Researcher: The target is an HTH cro/C1-type domain-containing protein from Acinetobacter.

Target sequence: MTSTTDRINQKMKELGLSQADVMRGTGAGRATVSGWINGSNAPSAKYLESLAKTLKTTSSWILNGKEDSDRKLDNSVSLDLVATVTYAPVISWVQAGDFTDMESISNLAECEKLPLVPGAGKRSFYLEVKGLSNAPYFEEGEKICIDPDYQLCDIHTGEMIVVKCNDTATFKALISESNGYYLKPLNPNWSEQVIPLNEDCVLVGKYVGSFKPSRKFNLS

Starting minibinder: SKNYTPEEISRILAEFRELIKQAKRDGEIWMLNFIELLLEFYLKRHPDSPNAKTARELLEMIRQ

Folding the sequences together gives this model.
């Protein structure tokens, strides 16, 4: 059996609403909304209608967990729009290099999420670019989307991949030759320019798009 | 990377079980997809580990 507090938190999580969003939707102060979320206060009649509207549900459901038969077409449309947005997590390079390194897994519910790049497979994830091996084409802080549902034979020369060699994941361009596969950094000034992809390396996934962070350019 | 003991993996898989239940309740499809990926990767590398049976059970739970 769920409590009013549980139902409020459930709807906030479903809709991606912050405390500030609930404050704006209800007109309630921060302490009042915090009390609803932590269970120290129940919503009073004064706020119940606006809270139900903000949470896209009914007062009856908030108070008792009982559904009214008043589900409207507008709610259905809103649910359809939310259901079409797919997200992917931003994970660490340590985790990409060794998925059995599970320490960061306990934080999955709180990890950064980004909308999935159009056309990417639904099991894709993001990594944040670090280092200069692919500068200037990939900048530090850029979130690269990696689709794990490719095989190496489906990836062409010049496409970017993430591979794990030993315990280290790396992001490089693939070179496909008749005699084997090679990795190339995109930075022409990088010390290692052609790296054989040996049998100890495992494909993690293919780069399928990215989000660049905003930045300030030096105009001097 | 770090090598985890079978007991540490067992605790992590117990956490996965709770996350899967929560994600199903909350409709968090991305979390189900990502945990599925992690479990498949684990089983590919450790198909005969003491925890492999549990990992397969969790995959079935996701796919229901």
């Amino acid at each position: 059996m769920t409590s009013t507090t549980d139902r409020i938190n459930q709807k906030m999580k479903e809709l991606g609403l912050s405390q500030a969003d609930v404050m704006r939707g209800t007109g309630a102060g921060r302490a009042t909304v915090s009390g609803w979320i932590n269970g120290s206060n129940a919503p009073s009649a004064k706020y119940l209608e606006s809270l139900a509207k903000t949470l896209k549900t009914t007062s009856s459901w908030i108070l008792n967990g009982k559904e009214d038969s008043d589900r409207k077409l507008d709610n259905s449309v809103s649910l359809d729009l939310v259901a079409t947005v797919t997200y992917a997590p931003v994970i660490s390079w340590v985790q990409a290099g060794d998925f059995t390194d599970m320490e960061s897994i306990s934080n999955l519910a709180e990890c950064e999420k980004l909308p999935l790049v159009p056309g990417a497979g639904k099991r894709s994830f993001y990594l944040e670019v670090k280092g200069l091996s692919n500068a200037p084409y990939f900048e530090e802080g850029e979130k690269i989307c990696i689709d794990p549902d490719y095989q190496l034979c489906d990836i062409h020369t010049g496409e970017m991949i993430v591979v794990k060699c030993n315990d280290t994941a790396t992001f490089k361009a693939l070179i496909s030759e008749s005699n084997g596969y090679y990795l190339k950094p995109l930075n022409p000034n990088w010390s290692e320019q052609v790296i054989p992809l040996n049998e100890d390396c495992v494909l993690v996934g293919k780069y399928v798009g990215s989000f660049k962070p905003s930045r300030k350019f030096n105009l001097s | 990377s770090k090598n985890y003991t079978p007991e540490e993996i067992s605790r992590i898989l117990a956490e996965f079980r709770e996350l899967i239940k929560q994600a199903k309740r909350d409709g968090e499809i991305w979390m189900l997809n990502f945990i599925e990926l992690l479990l498949e990767f684990y089983l590919k590398r450790h198909p005969d580990s003491p925890n492999a049976k549990t990992a397969r059970e969790l995959l079935e739970m996701i796919r229901q």

Modeller: All structures and outcomes here are a model's predictions, plausible but not confirmed by measurement.

Researcher: What does Ser1Pro do to the binder?

Modeller: Predicted binding is unchanged. Ser1, in the N-terminal loop, hydrogen bonds to target Asp98, which proline only grazes. A new salt bridge from binder Lys2 to target Glu103 may compensate. The parent sequence stays.

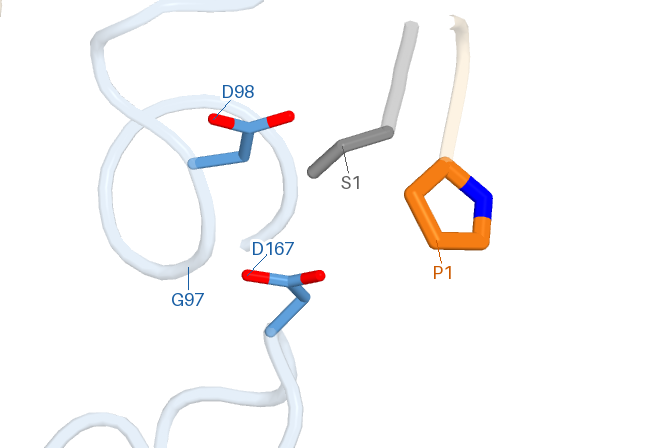
Ser1Pro, with the old side chain gray, the new one orange, and target Gly97, Asp98 and Asp167 blue. The close-ups each come from a single predicted structure, whose polar contacts are dashed; a bond that most other predictions lack is treated as absent in the text.

Researcher: What about Ser1Gly/Phe16Trp/Asn33Glu/Leu38Met?

Modeller: Predicted affinity is lower. In the parent sequence, Phe16 and Leu38 both touch target Ile105, while Asn33 hydrogen bonds to the backbone of target Lys122. This design cannot be placed reliably, and no single mutation can be blamed.

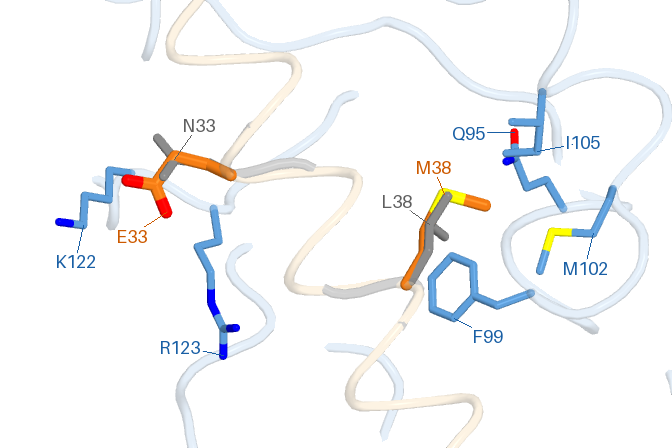
Asn33Glu/Leu38Met laid onto the parent sequence's pose, near target Phe99, Ile105, Lys122 and Arg123.

Researcher: And Trp30Tyr, in helix 2?

Modeller: It is predicted to weaken binding. Trp30 spans target Tyr87, Pro89, Leu108, Cys111 and Lys113. Tyrosine's placement is uncertain, but its smaller ring probably covers less of that patch.

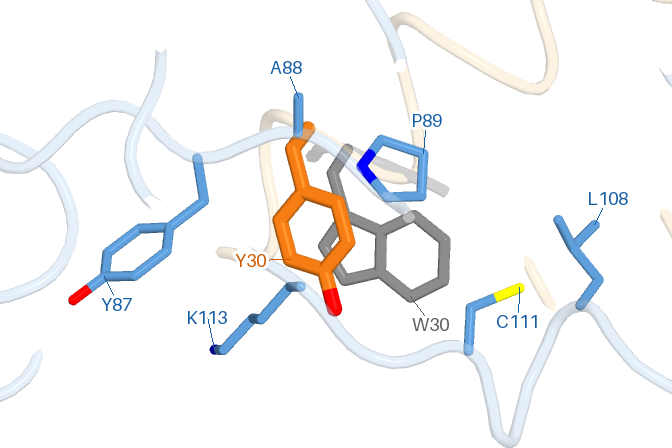
Trp30Tyr with target Tyr87, Pro89, Leu108, Cys111 and Lys113.

Researcher: How does Ser1Asp fare?

Modeller: Predicted affinity is about the same. Residue 1 trades its hydrogen bond to target Asp98 for a backbone one to target Asp167, bringing like charges together. Binder Arg45 also loses its salt bridge to Asp98, at little apparent cost.

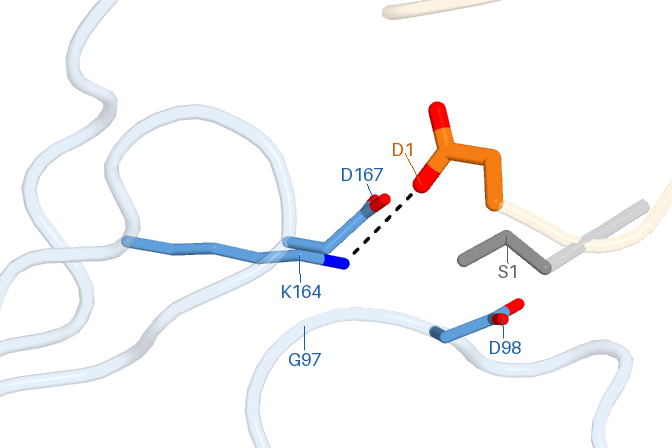
Ser1Asp with target Asp98, Lys164 and Asp167.

Researcher: What happens with Tyr42Arg?

Modeller: There is no clear predicted gain or loss. This helix 2 tyrosine only brushes target Thr100, and arginine finds no lasting partner. The binder shifts, separating its Leu38 from target Ile105 and breaking the Arg45 salt bridge.

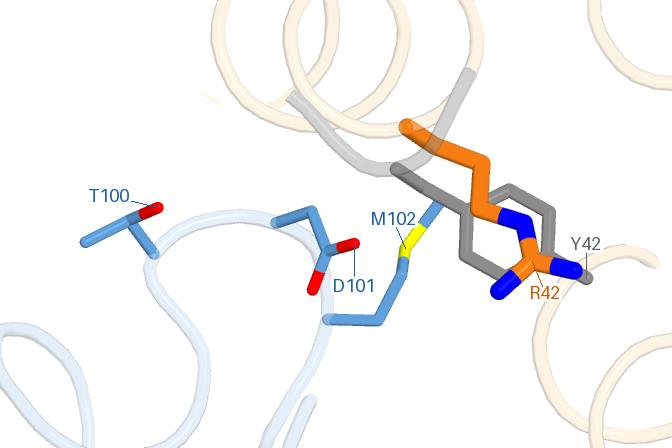
Tyr42Arg with target Thr100, Asp101 and Met102.

Researcher: And Arg45Gln, further along that helix?

Modeller: Predicted binding holds level, though the binder shifts. Arg45 pairs with target Asp98 but also lies near target Lys164. Neutral glutamine makes no stable contact, so losing both the attraction and the repulsion may even out.

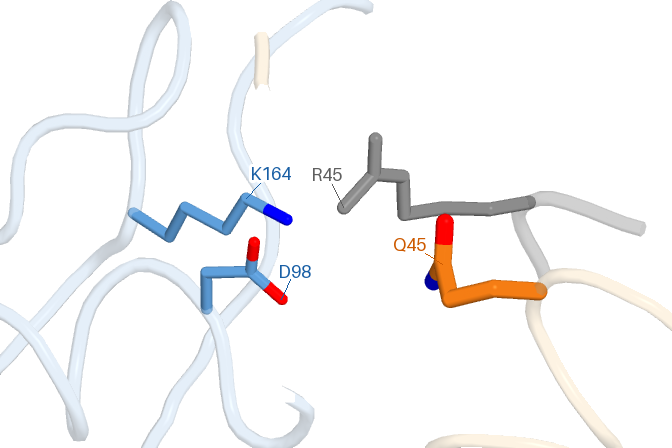
Arg45Gln with target Asp98 and Lys164.

Researcher: What does Ile35Phe do?

Modeller: It gives a predicted loss. Ile35, in helix 2, rests against target Leu108. An aromatic ring may be too bulky there, although the new arrangement is unresolved.

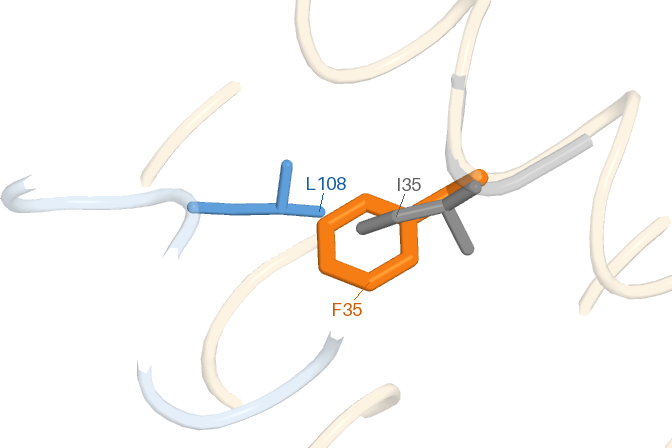
Ile35Phe with target Leu108.

Researcher: How about Ile12Leu/Trp30Ile/Ile35Leu/Phe41His?

Modeller: Predicted binding is greatly reduced, with no dependable placement. The original residues make hydrophobic contacts with target Met102, Pro89, Leu108 and Phe99, among others. Shrinking Trp30 may contribute, given Trp30Tyr, but the effects cannot be separated.

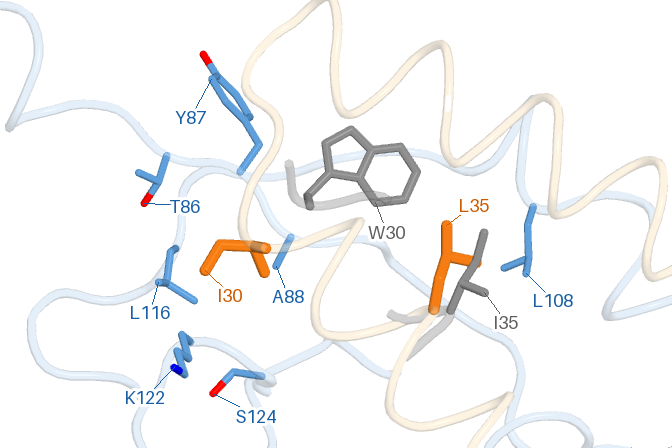
Trp30Ile/Ile35Leu with target Tyr87, Ala88 and Leu108.

Researcher: And Leu37Met?

Modeller: Predicted affinity is lower. Leu37, in helix 2, sits against target Phe125 and Pro148. The longer, more flexible methionine may fit less well, but its contacts are too uncertain to tell.

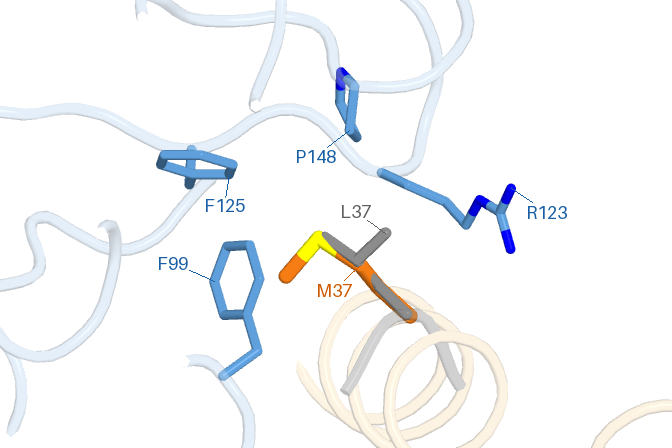
Leu37Met with target Phe99, Arg123, Phe125 and Pro148.

Researcher: What comes of Glu36Arg?

Modeller: A large predicted loss. Glu36, in helix 2, forms a salt bridge with target Arg123. No trustworthy complex emerges, but reversing the charge probably turns that attraction into repulsion.

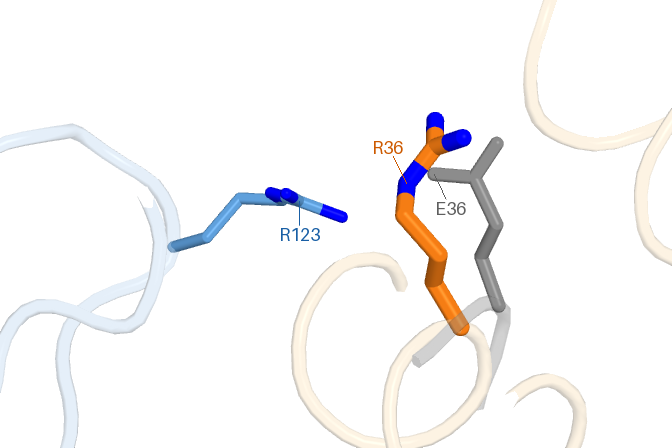
Glu36Arg with target Arg123.

Researcher: What about Asp26Asn, in helix 1?

Modeller: Predicted binding is essentially unchanged. Neither residue holds a contact with the target. The binder shifts and loses its hydrogen bond and salt bridge to target Asp98, again suggesting those links are dispensable.

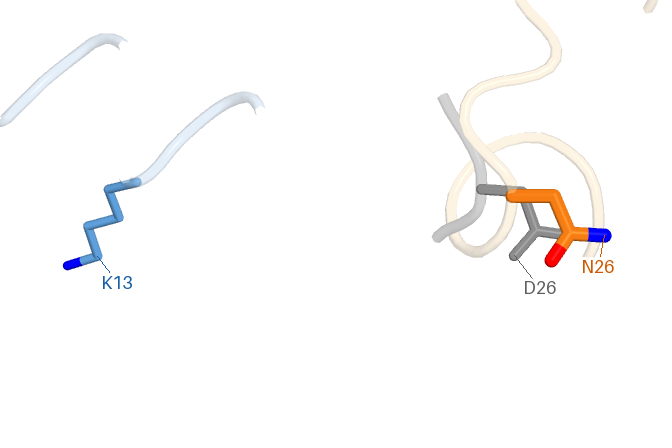
Asp26Asn with target Lys13.

Researcher: How does Arg45Lys compare?

Modeller: Predicted affinity is similar, so the parent sequence is still the starting one. Lysine leans on target Thr100 instead of pairing with target Asp98, and its positive charge remains near target Lys164.

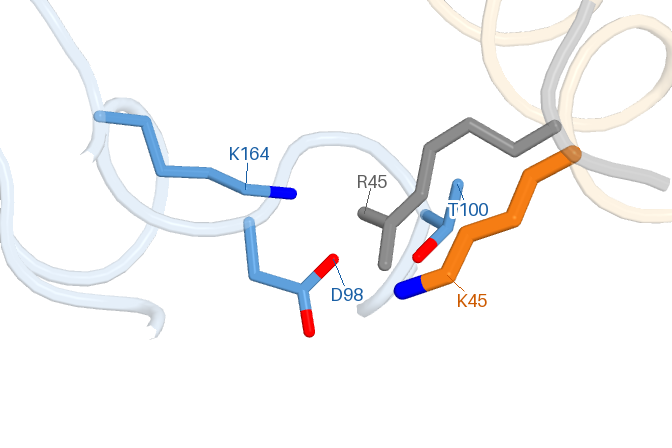
Arg45Lys with target Asp98, Thr100 and Lys164.

Researcher: And Glu36Asp?

Modeller: Predicted binding is improved, and this becomes the parent sequence. Aspartate keeps the salt bridge to target Arg123 and now also lies against that residue. The shorter acid may make a snugger pair, enough to outweigh binder Arg63 coming near the same positive charge.

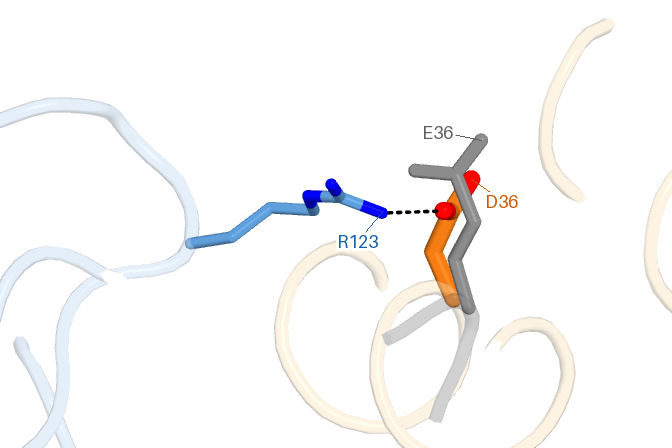
Glu36Asp with target Arg123.

Researcher: What does Phe16Tyr/Phe34Tyr/Leu37Ala/Leu38Lys do?

Modeller: It brings a large predicted gain, and all four mutations enter the parent sequence. The binder settles into a shifted position. In helix 1, Tyr16 keeps target Ile105, reaches Met102 and hydrogen bonds to the Glu103 backbone. In helix 2, Tyr34 keeps target Pro89, Ile91 and Leu108 while exchanging Phe125 for Phe99 and Ile105. Ala37 gives up target Phe125 and Pro148, keeps Arg123 and meets Phe99.

Leu38 offered only hydrophobic contact with target Phe99 and Ile105. Lys38 retains Ile105, forms a salt bridge with target Glu103 and hydrogen bonds to the backbone of target Asp98, Phe99 and Asp101, whose carbonyls probably suit its ammonium group. Binder Glu15 also gains a hydrogen bond to target Ser104. No one mutation can take the credit.

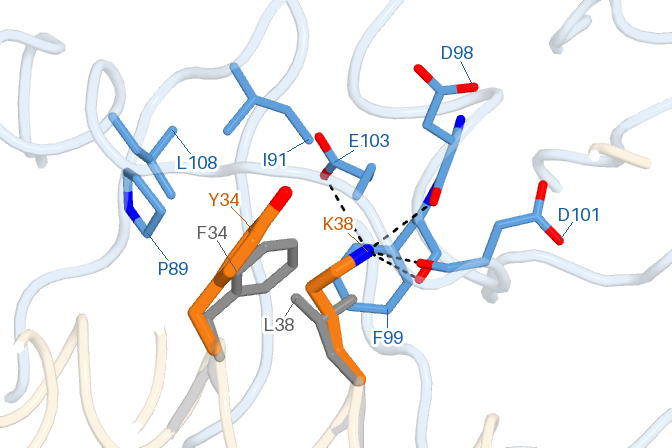
Phe34Tyr/Leu38Lys, with the old binder laid onto the new pose, near target Pro89, Asp98, Phe99, Asp101 and Glu103.

Researcher: What about Arg45Lys on this parent sequence?

Modeller: Predicted binding is unchanged, and arginine stays. Arg45 now pairs with target Asp101, whereas lysine has no consistent partner. Binder Lys2 also loses a salt bridge to target Asp98. The contacts do not explain why this costs so little.

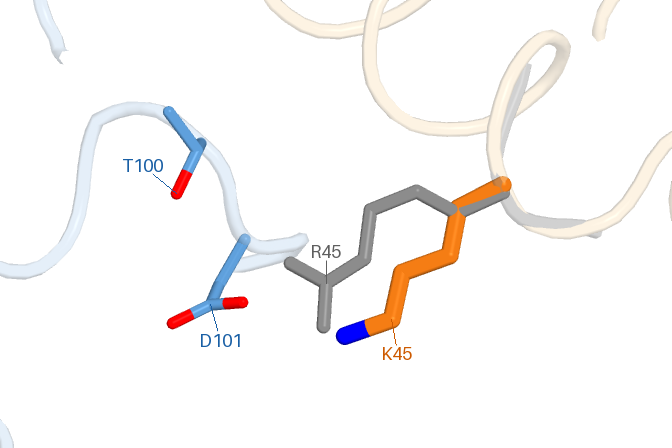
Arg45Lys with target Thr100 and Asp101.

Researcher: And Ser1Gln/Glu15Arg/Ile29Val/Asp36Glu?

Modeller: Predicted affinity is much lower, and the binder's position is unclear. Glu15, in helix 1, hydrogen bonds to target Ser104 and the backbone of Ile105 and Ser106, probably as an acceptor, a role arginine cannot fill. Asp36Glu also undoes an earlier gain, but each mutation's share is unknown.

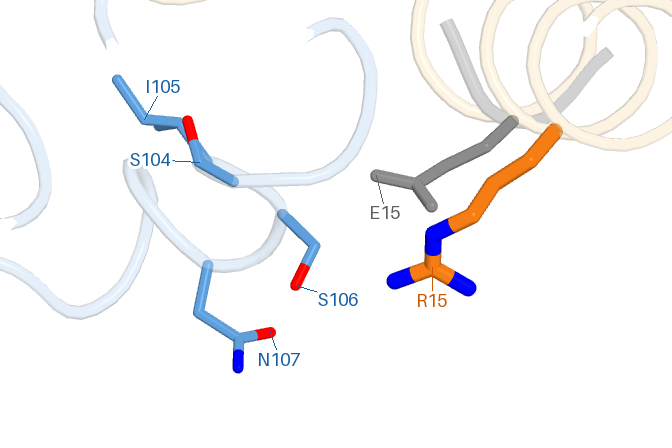
Glu15Arg with target Ser104, Ile105 and Ser106.

Researcher: How does Glu15Gln fare alone?

Modeller: Predicted binding is reduced. Glutamine still touches target Ser104 and bonds to the Ile105 backbone, but loses the hydrogen bonds to Ser104 and Ser106. This stretch seems to prefer a carboxylate, which accepts through both oxygens.

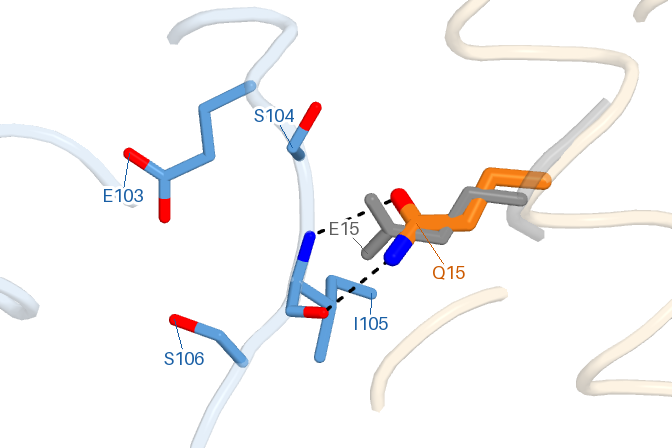
Glu15Gln with target Glu103, Ser104, Ile105 and Ser106.

Researcher: And Tyr4Arg, in the N-terminal loop?

Modeller: It is predicted to strengthen binding and is carried forward. Tyr4 rests on target Met102, whereas arginine forms a salt bridge with target Glu103. Positive charge plausibly suits this acidic loop. Binder Lys38 also gains packing against target Phe99.

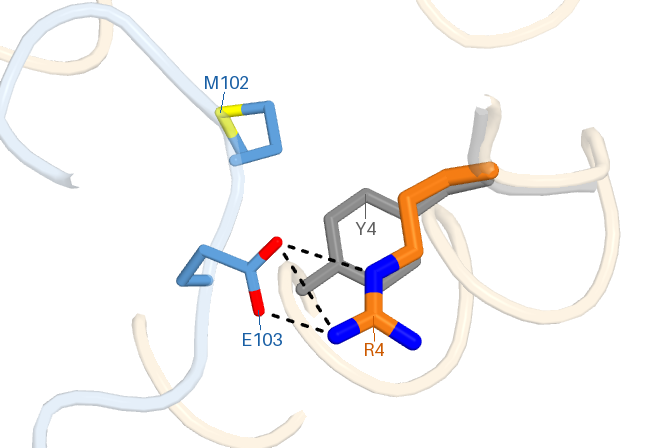
Tyr4Arg with target Met102 and Glu103.

Researcher: Which design is best overall?

Modeller: The predictions favor the one carrying Tyr4Arg/Phe16Tyr/Phe34Tyr/Glu36Asp/Leu37Ala/Leu38Lys: SKNRTPEEISRILAEYRELIKQAKRDGEIWMLNYIDAKLEFYLKRHPDSPNAKTARELLEMIRQ

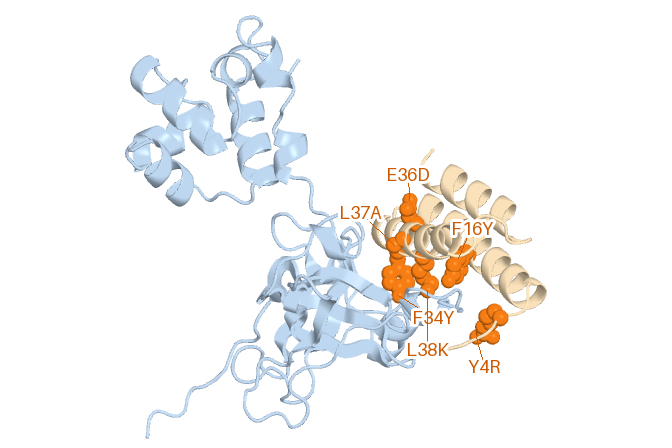
The final complex, with the target pale blue, the binder pale orange and side chains that differ from the start as orange spheres.

Researcher: What does this target want from a binder?

Modeller: The predictions favor hydrophobic coverage combined with hydrogen bonds to the target's backbone. On helix 2, that means a large aromatic Trp30 over target Pro89 and Leu108, with an aliphatic Ile35 nearby. Tyr16, Tyr34, a small Ala37 and Lys38 are favored as a set, covering target Phe99, Met102 and Ile105 while bonding to the neighboring backbone.

They also favor well-placed charges: a short acid at binder position 36 for target Arg123, glutamate at 15 for target Ser104 through Ser106, and arginine at 4 for target Glu103. Binder positions 1, 26, 42 and 45 tolerate the single mutations tried, without benefit. The changes to avoid, on these predictions, are a smaller side chain at 30, phenylalanine at 35, methionine at 37, loss of the acid at 15 and, especially, a positive charge at 36.